Biochemist: Which surface of this Catonella GNAT-family acetyltransferase does the nanobody cover? Both chains are numbered sequentially, without antibody numbering.

Target: MRIETKRFIIRKMKESDAEALFAMFSDAETMRFIEPVFTFEKTKKFIKEAGLCEEPLVWALEEKKTGRVIGQIIFHKYDDKRYEIGWIINKAYWHLGIADEVTKALIDFANENNINGLIIECAGAQEITKHIAKKNGFNMISEGGLSIFEKFCN

Starting binder: QVQLQESGGGLVQAGGSLRLSCAASGSIFSSYDMGWYRQAPGKQRELVAAIESDDDTNYANSVKGRFTISRDNAANTVYLQMNSLKPEDTAVYYCNVSQRIAGARIPQYWGQGTQVTVSS

The predicted pose of the binder on its target:
Amino acid sequence: MRIETKRFIIRKMKESDAEALFAMFSDAETMRFIEPVFTFEKTKKFIKEAGLCEEPLVWALEEKKTGRVIGQIIFHKYDDKRYEIGWIINKAYWHLGIADEVTKALIDFANENNINGLIIECAGAQEITKHIAKKNGFNMISEGGLSIFEKFCN
Amino acid sequence: QVQLQESGGGLVQAGGSLRLSCAASGSIFSSYDMGWYRQAPGKQRELVAAIESDDDTNYANSVKGRFTISRDNAANTVYLQMNSLKPEDTAVYYCNVSQRIAGARIPQYWGQGTQVTVSS
């Protein structure tokens, strides 16, 4: 998968992405609602297992202007007809409309590739994520340990 | 190499109860999330209930208050207690096992499903 937005490229991960991804995964504020921070070794293992495998679950978000990896994109099969999407963005790049830009691009990709629906899962306290989901036409289908949102794609 | 086998489905009258079980063979650890999904004819598969490795639960709005998910890690088994059943609960129910790591769900394992039919 390779998706271009106005400012970014969503692409397959590389082993050389480890330092940029580690900068995000080791930041306590970035990981607050996700899980305990990663070590560098855990980051490399995660890249190999989830990003470099034959059917990747996660993808690199690269800024076109600089070539820097500034985020991780979640895009993988959720069930027989739906895909899960998500993002983790480098804190230095927050509040720049990036999650919304990526979400719109993933919706367009899903429509172009006969994907019937998209799922967003987040912790209930992730209000910005919930806002982006609602803004982009997702509806909440479950609330509990996670808030789970769904959008049908045509 | 995990295999999931659902049981406990069947035919029940509206207002009745059923308990589904999903037994996992192979190496399933308490670190996994477990869940139940369902698919009615002509509809998309939907989440019914999930129980995370830390025992936090999630329920679809349509079943909240009527269904209860639980797990027995020693038996590698997840249960779905379904009370106050309605005709719209009629579906094939699938067991699922996964982990969440940096937001992604890996690994994912699915059962073959068990039919639940609720007559009016």

Structural biologist: CDR3 lies against the target's F25, F38, F46 and L57, with E121 nearby. CDR2 meets the stretch from S142 to L146, and the framework reaches Y78, D79 and R82. Every structure and binding outcome here is computed, not measured.

Biochemist: Does predicted binding rise after A102D+G103V?

Structural biologist: No, it falls sharply. Binder A102 sits among target F25, F38 and F46, and the mutant has no reliable pose. Burying a charge among aromatic rings is probably costly, though valine could also strain the loop.

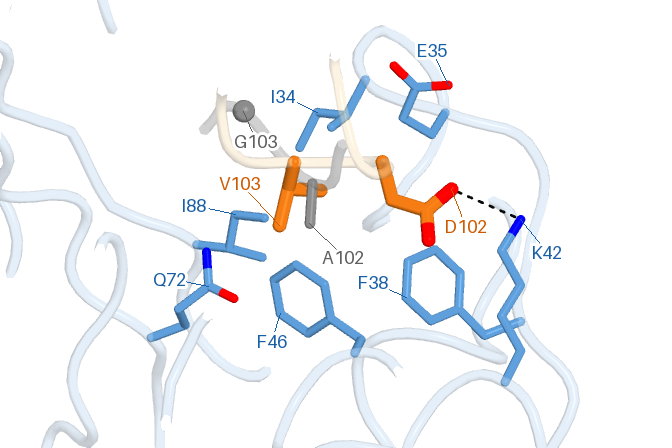
A102D+G103V near target E35, F38 and F46, with old side chains gray, new ones orange and target residues blue. Only one of the repeated predictions is pictured each time, with dashes for its possible hydrogen bonds; a bond that most other predictions lack is treated as absent in the text.

Biochemist: Which should bind more tightly, D56G+A104V or the parent sequence?

Structural biologist: The mutant, which becomes the parent sequence. Alanine 104 only grazes the target, whereas valine nestles against its F46, L57, V58 and I74. Filling that hydrophobic patch plausibly outweighs the contacts lost from binder 56 to target G145 and from binder Y37 to target Y78.

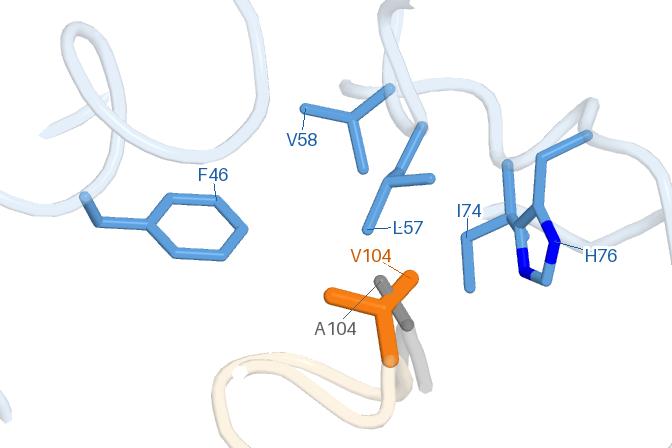
A104V beside target F46, L57, V58 and I74.

Biochemist: Would N58A+Y59F loosen the modelled grip?

Structural biologist: No, it tightens, and both changes carry forward. Position 58 gives up a hydrogen bond to target G145 but rests on L146, while binder F59 pairs backbones with target E143. Binder R100 also gains a salt bridge to target E121. CDR2 may simply seat better.

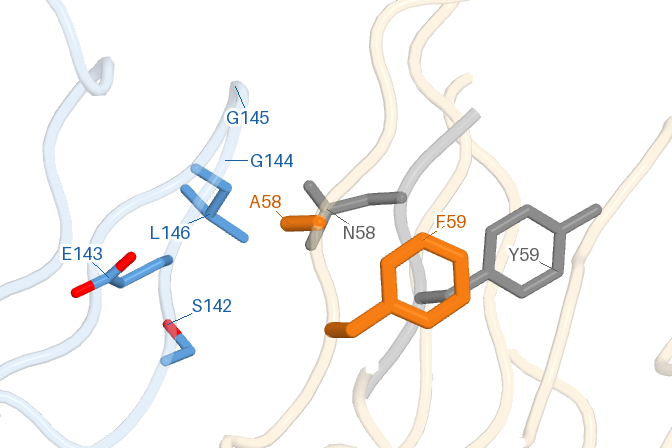
N58A+Y59F along target S142 to L146.

Biochemist: How does E52G+V104T affect predicted recognition?

Structural biologist: It suffers badly. Threonine 104 keeps target I74 but loses F46 and L57, suggesting that a hydroxyl suits this greasy patch poorly. Glycine 52 also loses glutamate's faint touch on target G145 and L146.

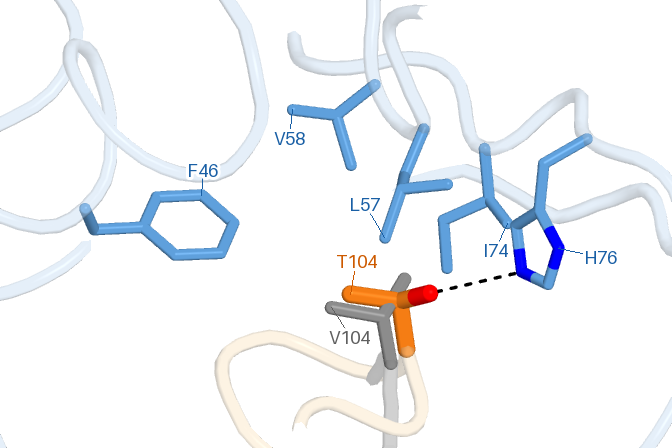
V104T beside target F46, L57 and I74.

Biochemist: If I drop I101V+R105L from the panel, might I miss a better binder?

Structural biologist: No, predicted binding declines steeply, with no dependable pose. Valine shortens a side chain that leans on target F38 and F46, and leucine cannot replace arginine's salt bridge to target E121. Either could be responsible.

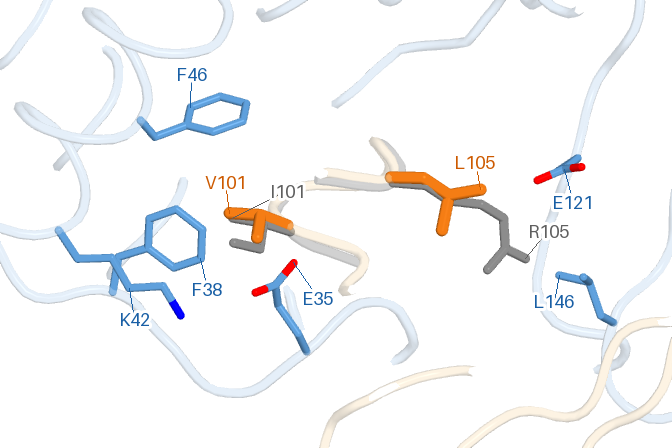
I101V+R105L near target F38, F46 and E121.

Biochemist: Does T57S+A102W reduce the computed affinity?

Structural biologist: Yes, greatly, and the pose becomes uncertain. Binder 57 bonds to target G145 through its backbone, which serine could still do. I suspect tryptophan is too bulky for alanine's place among the target's phenylalanines.

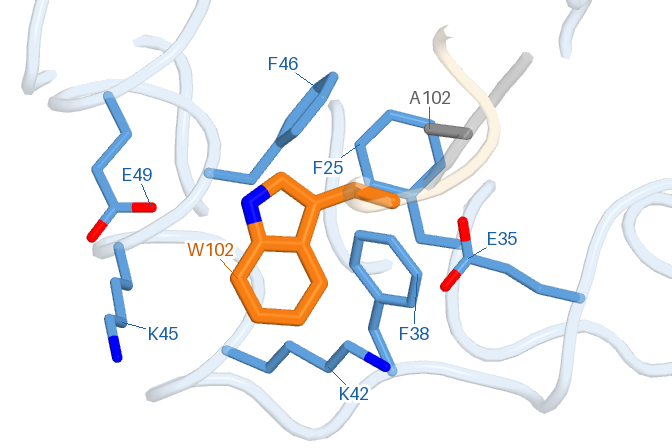
A102W near target F25, F38 and F46.

Biochemist: Is binding expected to rise with G103S+I106Y?

Structural biologist: No, it falls a long way. Serine 103 makes only glancing contact. Tyrosine 106 adds target F46 to A50 and L57, but the binder shifts, losing its hold on target R82, G145 and L146. The larger ring may lever it out of position.

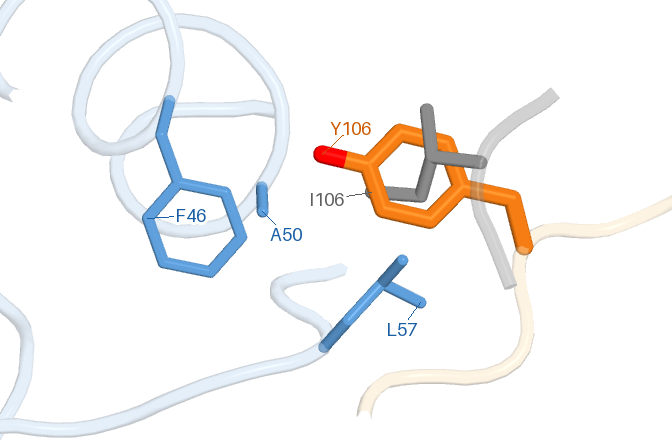
I106Y beside target F46, A50 and L57.

Biochemist: Compare F59R+A102G with the parent sequence. Which is predicted to bind more tightly?

Structural biologist: Neither, so the parent sequence stays. Arginine 59 keeps the backbone pairing with target E143. Glycine 102 loses the aromatic packing but retains backbone bonds to target E35 and Q72. New backbone bonds, including binder N61 to target I141, may compensate.

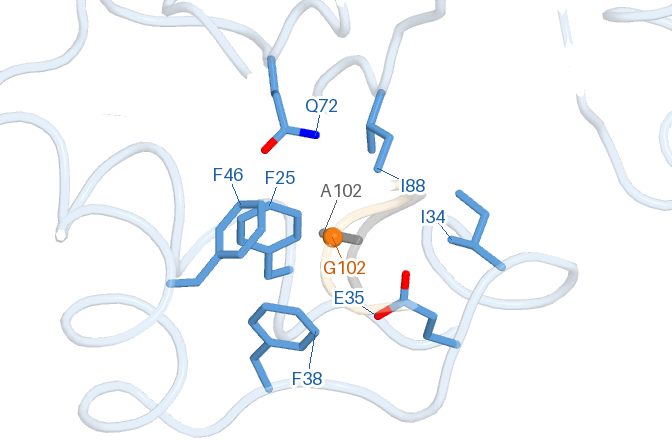
A102G near target F25, E35, F38, F46 and Q72.

Biochemist: Would T57Q+A58T lose grip in the model?

Structural biologist: No, it grips better and becomes the parent sequence. Glutamine 57 preserves the backbone bond to target G145. Where alanine meets only target L146, threonine 58 also reaches S142 and E143 and hydrogen-bonds to the G145 and L146 backbone. Binder N61 engages target M140 and I141 too. Threonine's combination of methyl and hydroxyl probably helps, though its effect isn't isolated.

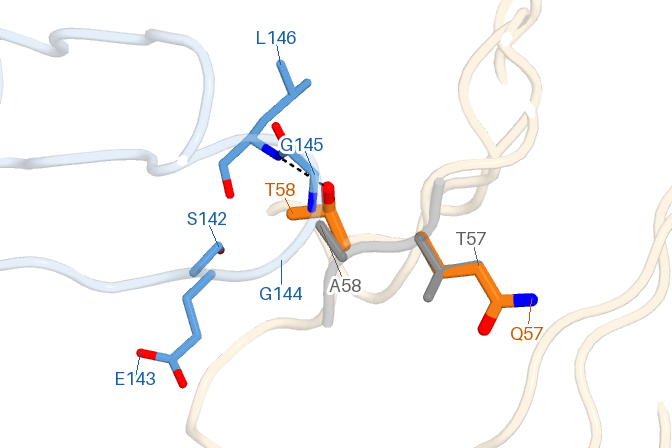
T57Q+A58T along target S142 to L146.

Biochemist: What does E52K+I106T do to modelled recognition?

Structural biologist: It suffers. Lysine 52 still reaches target L146 and adds G145, but the smaller, more polar threonine 106 loses target A50. Binder T58 also slips off target S142 and E143, so thinner packing in both loops may explain it.

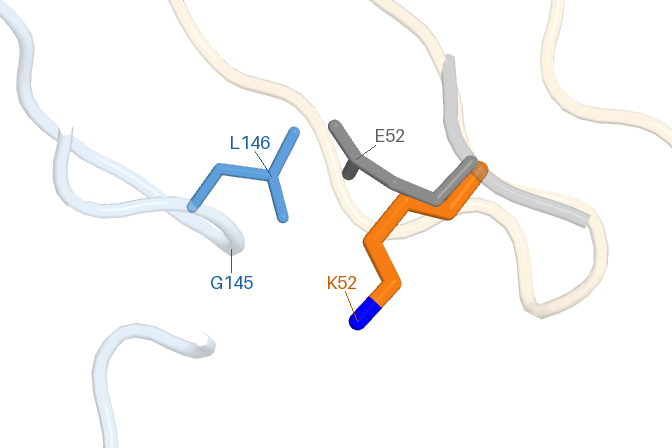
E52K beside target G145 and L146.

Biochemist: I'm tempted to drop I101L+G103E. Would I miss anything?

Structural biologist: No, predicted binding declines. Leucine 101 keeps target F38 and F46. Glutamate 103 presses on target I34, I74 and I88, which glycine at most brushes, but a carboxylate probably suits those isoleucines poorly. Binder T58 again loses some packing.

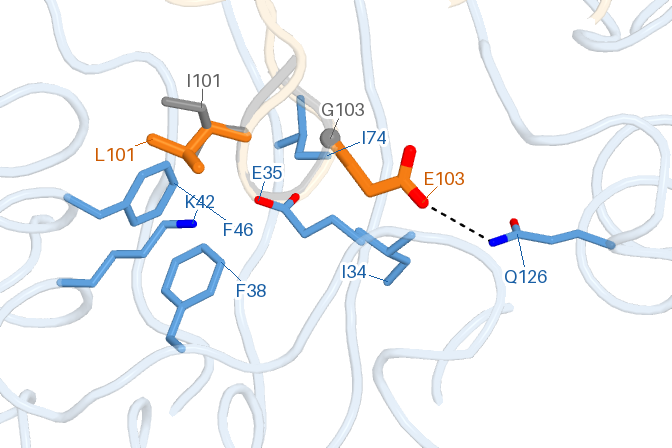
I101L+G103E near target I34, F38, F46 and I74.

Biochemist: Does G103S+R105Q reduce the expected affinity?

Structural biologist: Yes, it does. Serine 103 adds little contact, while neutral glutamine 105 loses the salt bridge to target E121 and finds no lasting partner. That lost charge pair is the likelier cause.

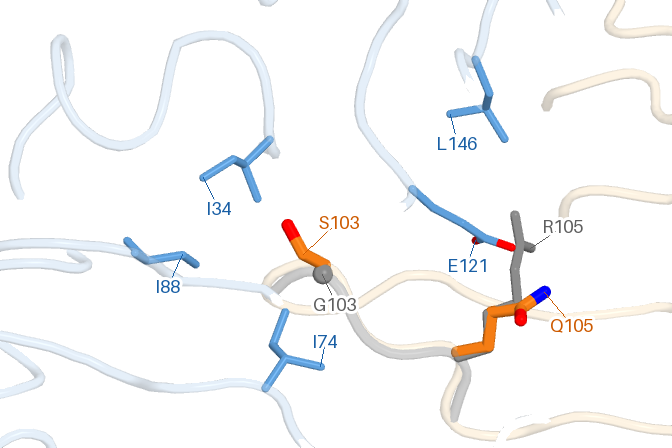
G103S+R105Q near target I34, I74, I88 and E121.

Biochemist: Does computed binding rise after R100L+A102L?

Structural biologist: No, it stays flat, and neither change is kept. Leucine 100 forfeits its salt bridge to target E121. Leucine 102 keeps alanine's contacts and adds packing against target M31, E35 and I88, so that pocket evidently has spare room. Gain and loss may cancel.

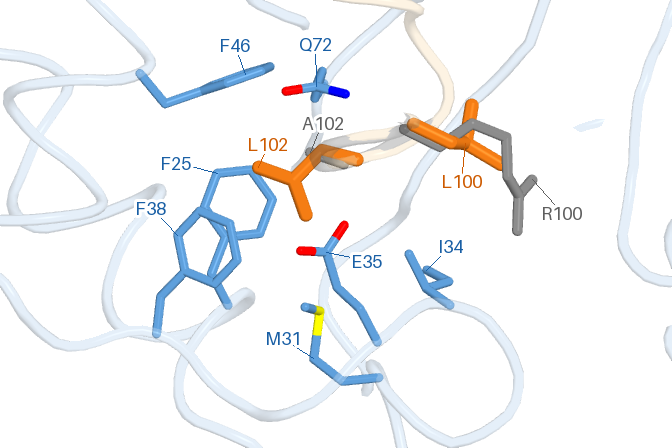
R100L+A102L near target F25, M31, E35, F38 and F46.

Biochemist: Between E52D+T58S and the parent sequence, which should bind more tightly?

Structural biologist: The parent sequence. Aspartate 52 no longer reaches target L146. Serine 58 keeps threonine's hydrogen bonds but not its packing on target S142 and E143. Each change removes one carbon, and the lost packing plausibly explains the decline.

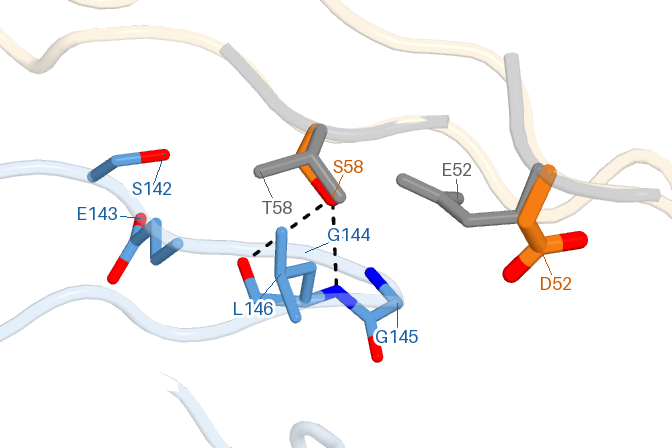
E52D+T58S along target S142 to L146.

Biochemist: Would A102S+R105W weaken the predicted grip?

Structural biologist: Yes, severely, leaving no trustworthy pose. Serine brings a hydroxyl among the target's phenylalanines, and tryptophan replaces the charge facing target E121 with bulk. Both look unfavorable, and I can't separate them.

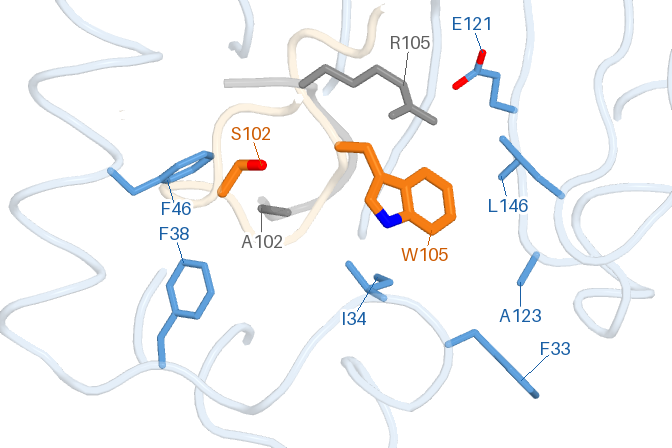
A102S+R105W near target F38, F46 and E121.

Biochemist: Which design comes out best overall?

Structural biologist: The one carrying D56G+T57Q+N58T+Y59F+A104V, predicted to bind far better than the start, with a confidently modelled interface.

Its sequence: QVQLQESGGGLVQAGGSLRLSCAASGSIFSSYDMGWYRQAPGKQRELVAAIESDDGQTFANSVKGRFTISRDNAANTVYLQMNSLKPEDTAVYYCNVSQRIAGVRIPQYWGQGTQVTVSS

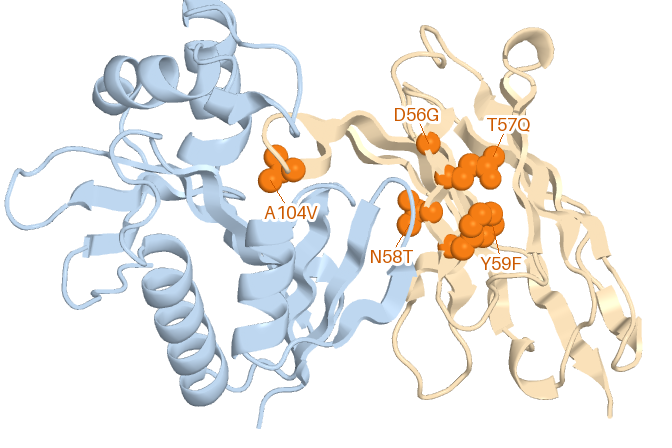
The final complex, with the target pale blue, the binder pale orange and changed side chains as orange spheres.

Biochemist: So what does this target want from a binder?

Structural biologist: The predictions favor hydrophobic CDR3 side chains, I101, A102, V104 and I106, against the target's aromatic cluster and L57, plus R105 paired with target E121. Binder 102 seems to tolerate glycine or leucine, while 103 fares best as glycine. In CDR2 they favor E52 against target L146, T58 for both packing and hydrogen bonding, and backbone pairing from 57 and 59 to target G145 and E143.

They disfavor polar groups at 102 and 104, large rings at 102 and 106, and replacing R105. Since changes come in pairs, each single-position preference remains an inference.